# Reading a Mixed Greasy and Charged Site: A Nanobody Against a Fe2OG Dioxygenase Domain

Q: What chemical problem does this site pose?

A: The target is the Fe2OG dioxygenase domain-containing protein from Tetrapoda. Its site sets a greasy patch, formed by Leu70, Pro71, Val92, Phe93 and Tyr113, among charged residues: Glu46, Lys85, Asp108 and Arg128. A binder has to cover the first while pairing with the second. The starting nanobody does some of both, mostly through its three CDR loops, with help from its framework. Structures and binding outcomes here are all computed from models, not measured. Numbering simply counts along each chain shown, so it does not follow an antibody scheme.

Target sequence: MVPEKLPAWLRVYTEKISSLGVFGGNSANHVLVNEYKAGEGIMPHEDGPLYYPTVTTISLGAHILLDFYLPVDQESLEEQHQVNKTEEQRHVFSLLLEPRSLLLLREDLYTSYLHGIRPVTCDALSPRVANLEHCHAHPDHMLQRGTRVSLTIRYVPKVLKTSLFLGKGRKLREM

Starting nanobody, the first template: EVQLVESGGGLVQAGGSLRLSCVASGIGANLNNMAWYRQPPGNERDWVATILGGNTFYADSVKGRFTVSRDNAKNTLYLQMNSLEPEDTATYYCWDVRRRIWGQGTLVTVSS

## 1. Y58N/R100H

Q: If it isn't too much trouble, could you say whether Y58N/R100H is likely to hurt the interaction with the target?

A: Yes, it likely hurts it, and by a wide margin. In the template, the binder's Arg100 in CDR3 forms a salt bridge with the target's Glu46 and lies against Pro71, while Tyr58 in CDR2 only grazes Arg128. The variant has no reliably modelled placement, so its new contacts can't be read. One plausible reason is charge: histidine is mostly neutral at ordinary pH and a weaker partner for Glu46. The two mutations are not separated, and the template stays as it is.

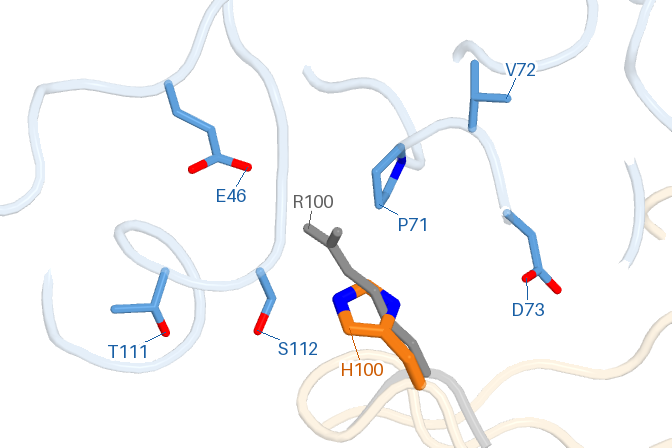
R100H in close-up, with the old side chain gray, the new one orange and target residues, including Glu46 and Pro71, blue. Only one of the repeated predictions is pictured each time, with dashes for its possible hydrogen bonds; a bond that most other predictions lack is treated as absent in the text.

## 2. Y58S/V97Y

Q: Evaluate Y58S/V97Y: better binder, worse binder, or equivalent?

A: Worse binder, by a large predicted margin. The binder's Val97, in CDR3, nestles against the target's Leu70 and Tyr113; Tyr58 again has only a glancing contact with Arg128. With serine and tyrosine in their places, the model does not settle on a trustworthy pose. Tyrosine is much bulkier than valine and may not fit the space at 97, though the loss of the Tyr58 ring could contribute too. The template is unchanged.

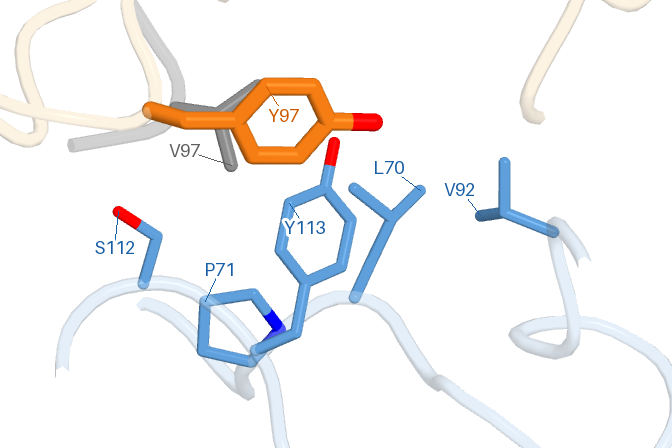
V97Y, laid onto the earlier design's pose, near the target's Leu70, Pro71 and Tyr113.

## 3. N33S/N55R

Q: What is the net effect on binding when the template is altered to give the N33S/N55R variant?

A: A large net gain in predicted binding. The binder's Asn33, in CDR1, hydrogen-bonds to the target's Tyr113 and packs on it. Ser33 keeps a hydrogen bond to Tyr113 and now rests against Asp108. In CDR2, Asn55 has no lasting contact, whereas Arg55 hydrogen-bonds to the backbone of Ala130. Some framework contacts disappear, including the Asp46 salt bridge with the target's Lys85. The longer, polar arginine probably helps by reaching Ala130, but the pair is tested together, so the credit is shared. Both mutations carry forward into the new template.

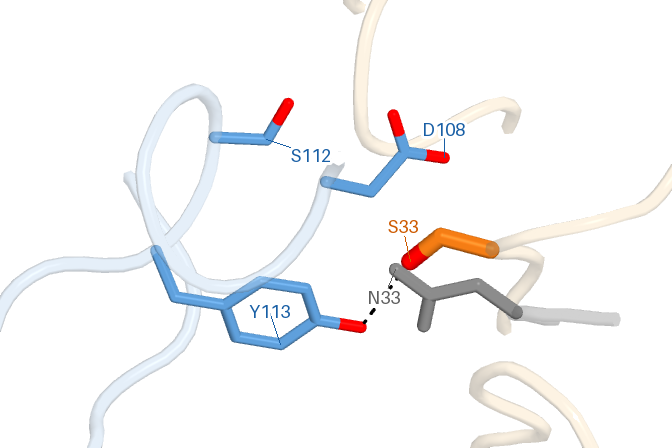
N33S in close-up, with the target's Asp108, Ser112 and Tyr113.

## 4. R98F

Q: Is the R98F variant an improvement over the template for binding the target?

A: No, it's predicted to be a long step backward. The binder's Arg98, in CDR3, makes a salt bridge with the target's Asp108. Phenylalanine carries no charge, so it cannot replace that pairing, and the modelled complex no longer has a dependable pose. As this is a single mutation, the loss belongs to position 98; leaving Asp108 without its charged partner is the likely reason. The template keeps Arg98.

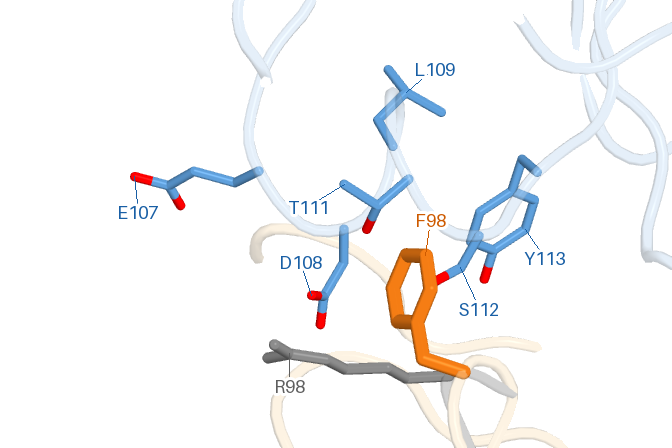
R98F, laid onto the earlier design's pose, near the target's Asp108, Leu109 and Tyr113.

## 5. R55Y

Q: Explain how R55Y changes binding to the target.

A: It erodes predicted binding, plainly though not drastically. The template's Arg55 hydrogen-bonds to the backbone of the target's Ala130. Tyr55 makes no lasting contact with the target at all. Tyrosine is polar at its tip but shorter than arginine and uncharged, so it probably fails to make the same reach. Arg55 stays in the template.

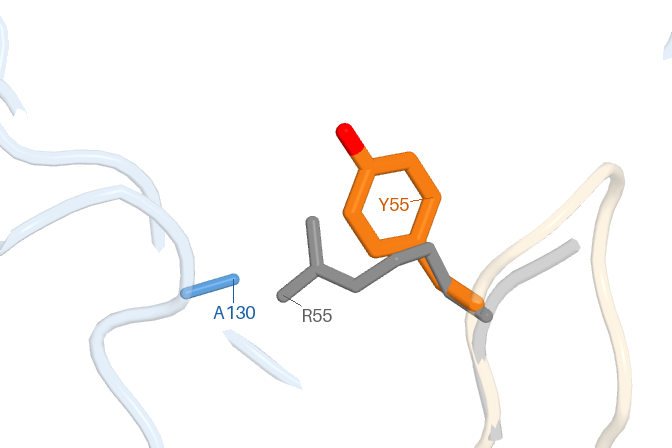
R55Y in close-up, with the target's Ala130.

## 6. V97P/R100Y

Q: Is V97P/R100Y likely to hurt the interaction with the target?

A: Yes, it is expected to hurt it badly. In the template, the binder's Val97 packs against the target's Leu70, Pro71 and Tyr113, and Arg100 pairs with Glu46 while lying on Pro71. The variant yields no pose firm enough to read contacts from. Tyrosine cannot supply arginine's positive charge opposite Glu46, which may explain part of the loss. Proline's share remains unknown. Neither mutation is kept.

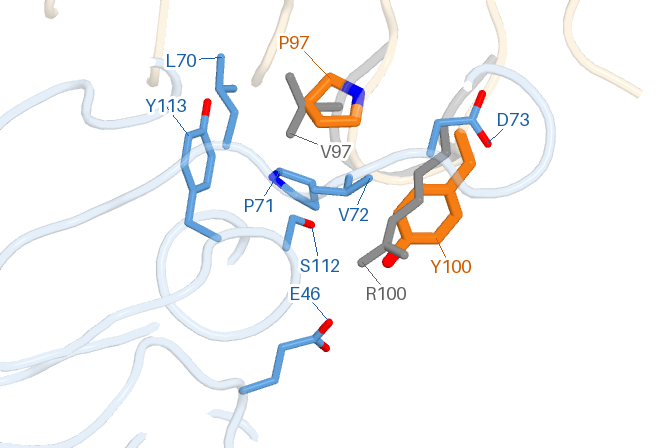
V97P and R100Y, laid onto the earlier design's pose, near the target's Glu46, Leu70, Pro71 and Tyr113.

## 7. N32Q/V97I

Q: How does N32Q/V97I rate: better binder, worse binder, or equivalent?

A: Much the worse binder, by prediction. Ile97 keeps all of Val97's contacts with the target's Leu70, Pro71 and Tyr113. The visible change is in CDR1: the binder's Asn32 hydrogen-bonds to Asp108 and packs on it, while Gln32 merely grazes it. Glutamine has the same amide group on a longer side chain, and that extra length may spoil the fit. The contacts point toward position 32, but no variant isolates it. The template is retained.

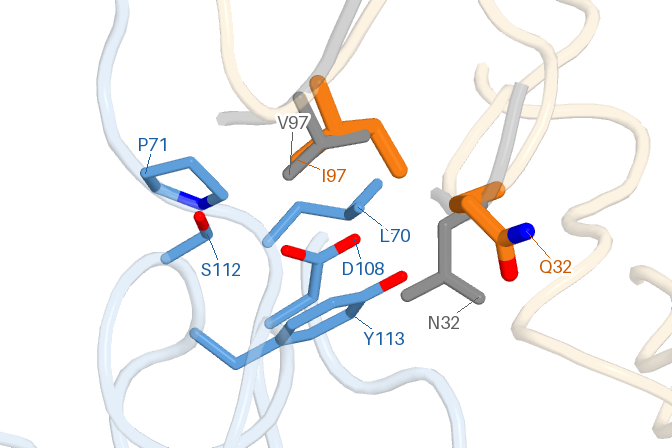
N32Q and V97I in close-up, with the target's Leu70, Pro71, Asp108 and Tyr113.

## 8. F57Y/W95Y

Q: What does binding gain or lose, on balance, when the template takes on F57Y/W95Y?

A: A large net loss in predicted binding. The binder's Phe57, in CDR2, covers the target's Val92, Phe93 and Ala130; Tyr57 keeps the first two but loses Ala130. In CDR3, Trp95 packs on Leu70 and Pro71, while Tyr95 has only faint contact with Pro71 and Asp73. The Arg55 hydrogen bond to Ala130 goes as well. Tyrosine's smaller ring probably covers the greasy surface less well than tryptophan's, but the two mutations' shares can't be divided. The template stands.

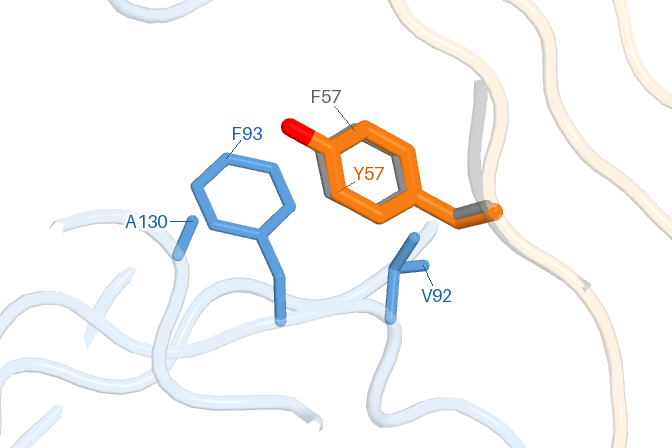
F57Y in close-up, with the target's Val92, Phe93 and Ala130.

## 9. S33N/R55I

Q: Does the S33N/R55I variant improve on the template for binding the target?

A: No, it's a large step backward in the predictions. The template's Ser33 sits against the target's Asp108 and hydrogen-bonds to Tyr113, and Arg55 holds the backbone of Ala130. The variant puts asparagine back at 33 and isoleucine at 55, and its modelled pose is too uncertain to interpret. Isoleucine's side chain cannot hydrogen-bond, so the Ala130 link is presumably lost. How much Asn33 adds to the damage is unclear. Ser33 and Arg55 both remain.

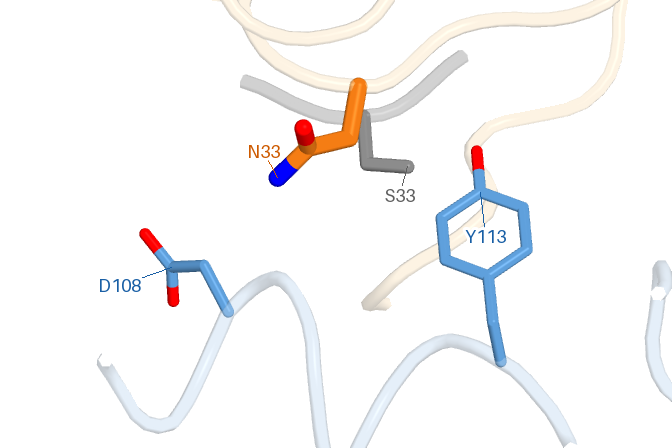
S33N in close-up, with the target's Asp108 and Tyr113.

## 10. S33T/T50L

Q: How does S33T/T50L change binding to the target?

A: It erodes it severely, according to the models. Ser33 contacts the target's Asp108 and Tyr113, while the binder's Thr50, in CDR2, lightly brushes Leu70, Val92 and Tyr113. No dependable pose emerges for the variant. Threonine keeps serine's hydroxyl but adds a methyl group, which may crowd position 33; leucine at 50 is also larger than what it replaces. This result alone cannot say which matters. The template does not change.

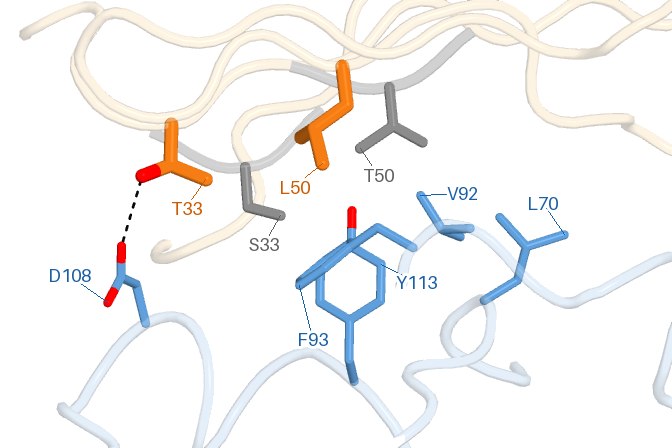
S33T and T50L in close-up, with the target's Val92, Asp108 and Tyr113.

## 11. L52F

Q: Would L52F be likely to harm the interaction with the target?

A: Yes, the predicted harm is large. The binder's Leu52, in CDR2, packs on the target's Phe93, Leu109 and Tyr113. Phe52 keeps Leu109 and touches Asp108, but gives up both aromatic neighbors. Arg98 also packs on Asp108 here, without rescuing the variant. The bulkier ring probably fits this space poorly. Leu52 stays.

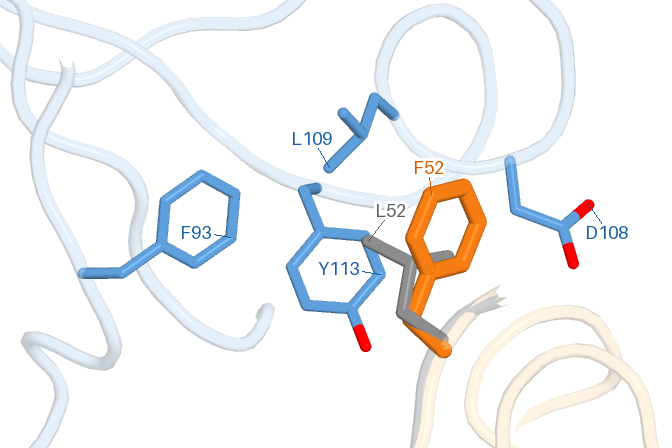
L52F in close-up, with the target's Phe93, Asp108, Leu109 and Tyr113.

## 12. A59L

Q: Evaluate A59L: does it make a better binder, a worse one, or an equivalent one?

A: Equivalent, as far as the predictions can tell. The binder's Ala59, in CDR2, barely meets the target's Arg128, and Leu59 does no more. A larger greasy side chain probably gains little where there is so little contact. The salt bridge between Arg98 and Asp108 is absent from this model, yet the ranking hardly moves, and the contacts don't explain why. With no gain, Ala59 is kept.

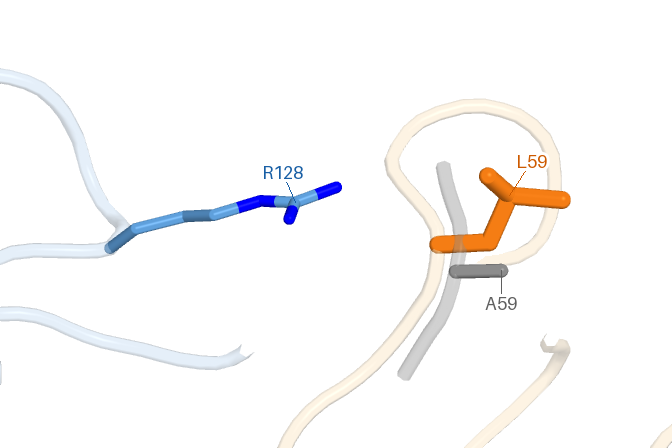
A59L in close-up, with the target's Arg128.

## 13. G54E/R55Y

Q: What is the net effect on binding of changing the template to G54E/R55Y?

A: A net loss in predicted binding, of plain size. Neither Gly54 nor Glu54 makes a lasting contact with the target. Tyr55 again lacks the hydrogen bond that Arg55 makes to the backbone of Ala130. Elsewhere, the binder's Glu44 packs on Asn84 and Asp46 regains a salt bridge with Lys85, but these don't offset the loss. R55Y alone is also predicted to be worse, so it is a likely contributor; the effect of G54E is unresolved. The template is untouched.

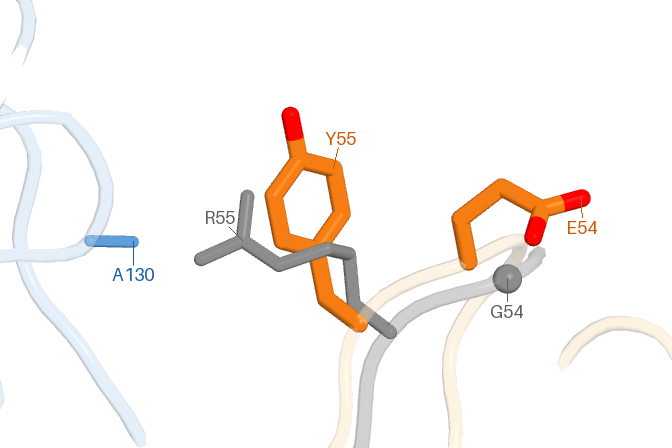
G54E and R55Y in close-up, with the target's Ala130.

## 14. Y58G/R100M

Q: Is Y58G/R100M a step up from the template?

A: No, it's predicted to be a long step down. Tyr58 makes slight contact with the target's Arg128, and Arg100 bridges to Glu46 while packing on Pro71. The variant's pose cannot be trusted enough to compare contacts. Methionine is long and flexible but uncharged, so it cannot keep the salt bridge, a probable part of the loss. Glycine, which removes the side chain at 58, may matter too. Both original residues stay.

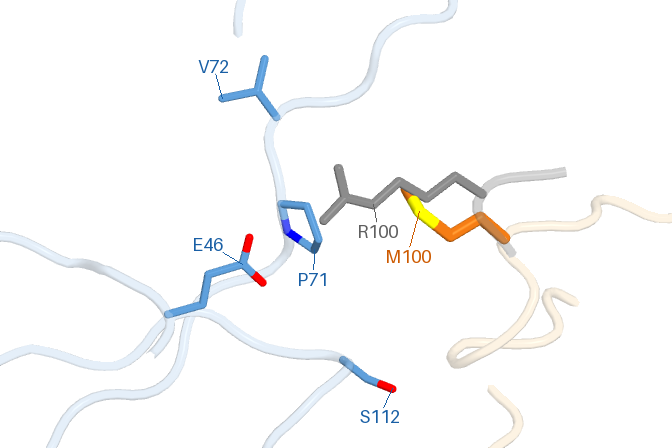
R100M in close-up, with the target's Glu46, Pro71, Val72 and Ser112.

## 15. L52W/R98T

Q: Explain briefly what L52W/R98T does to binding.

A: It erodes it heavily in the predictions. Leu52 covers the target's Phe93, Leu109 and Tyr113, and Arg98 pairs with Asp108. The variant has no well-supported pose. Threonine has no charge to offer Asp108, and tryptophan is far larger than leucine; either could be responsible. The template keeps Leu52 and Arg98.

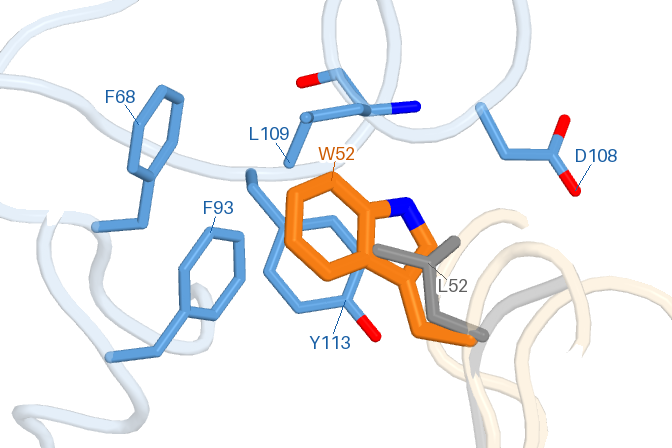
L52W, laid onto the earlier design's pose, near the target's Phe93, Leu109 and Tyr113.

## 16. T50L

Q: Is T50L likely to hurt the interaction with the target?

A: No, it should actually help, with a plain predicted gain. Thr50 only brushes the target's Leu70, Val92 and Tyr113, whereas Leu50 packs firmly on Val92 and Tyr113. The binder's Trp47 also gains a hydrogen bond to the backbone of Gln89. A larger, greasier side chain probably suits this patch better. Since T50L helps alone, the failure of S33T/T50L points toward Thr33. Leu50 joins Ser33 and Arg55 in the template.

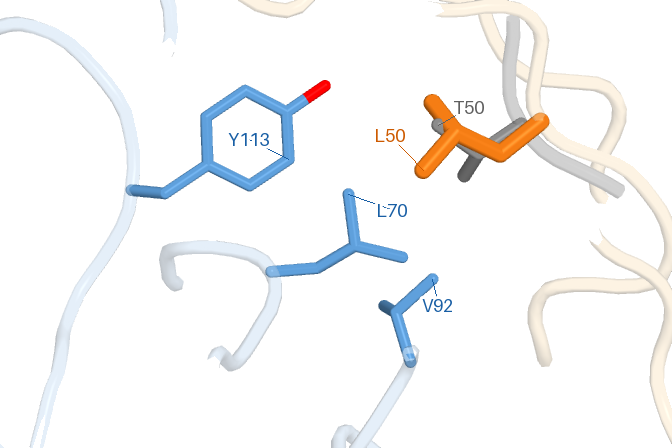
T50L in close-up, with the target's Leu70, Val92 and Tyr113.

## The best design

Q: Which design finishes best?

A: The one carrying N33S, N55R and T50L, predicted to bind far better than the start.

Final nanobody: EVQLVESGGGLVQAGGSLRLSCVASGIGANLNSMAWYRQPPGNERDWVALILGGRTFYADSVKGRFTVSRDNAKNTLYLQMNSLEPEDTATYYCWDVRRRIWGQGTLVTVSS

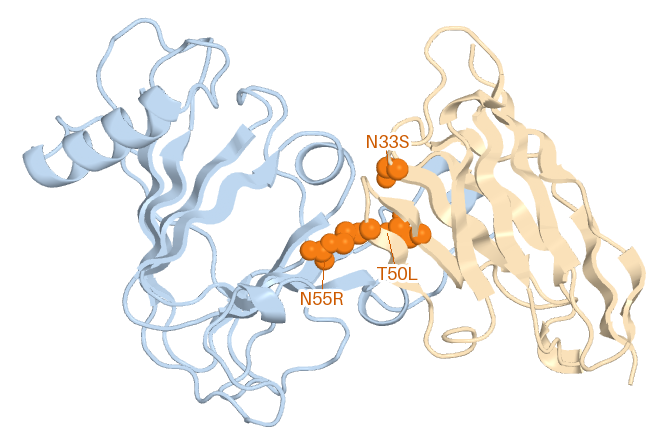
The whole final complex, target pale blue and binder pale orange, with the side chains that differ from the start as orange spheres.

## What this target wants from a binder

Q: Which positions carry the interface, and what does each need?

A: The predictions favor a greasy center held by charged and polar contacts. At 50, leucine is favored over threonine against Val92 and Tyr113. At 52, leucine is favored; phenylalanine fails alone, and tryptophan fails alongside another mutation. At 98, the predictions favor arginine facing Asp108, since phenylalanine alone is costly. At 55, arginine reaching the backbone of Ala130 is favored over tyrosine.

Other lessons are less certain. Serine looks best at 33, next to Asp108 and Tyr113, but it is never tested alone. Arginine at 100, opposite Glu46, Val97, Asn32, Phe57 and Trp95 are all worth keeping, as every variant that changes them fares much worse, though always as part of a pair. The same caution covers Tyr58, despite its slight contact. Position 59 appears tolerant of leucine.

Q: What is best avoided?

A: The predictions advise against removing positive charge opposite Glu46 or Asp108, and against forcing larger rings into the space Leu52 fills. They also suggest testing mutations singly, because a helpful one can be hidden by a harmful partner.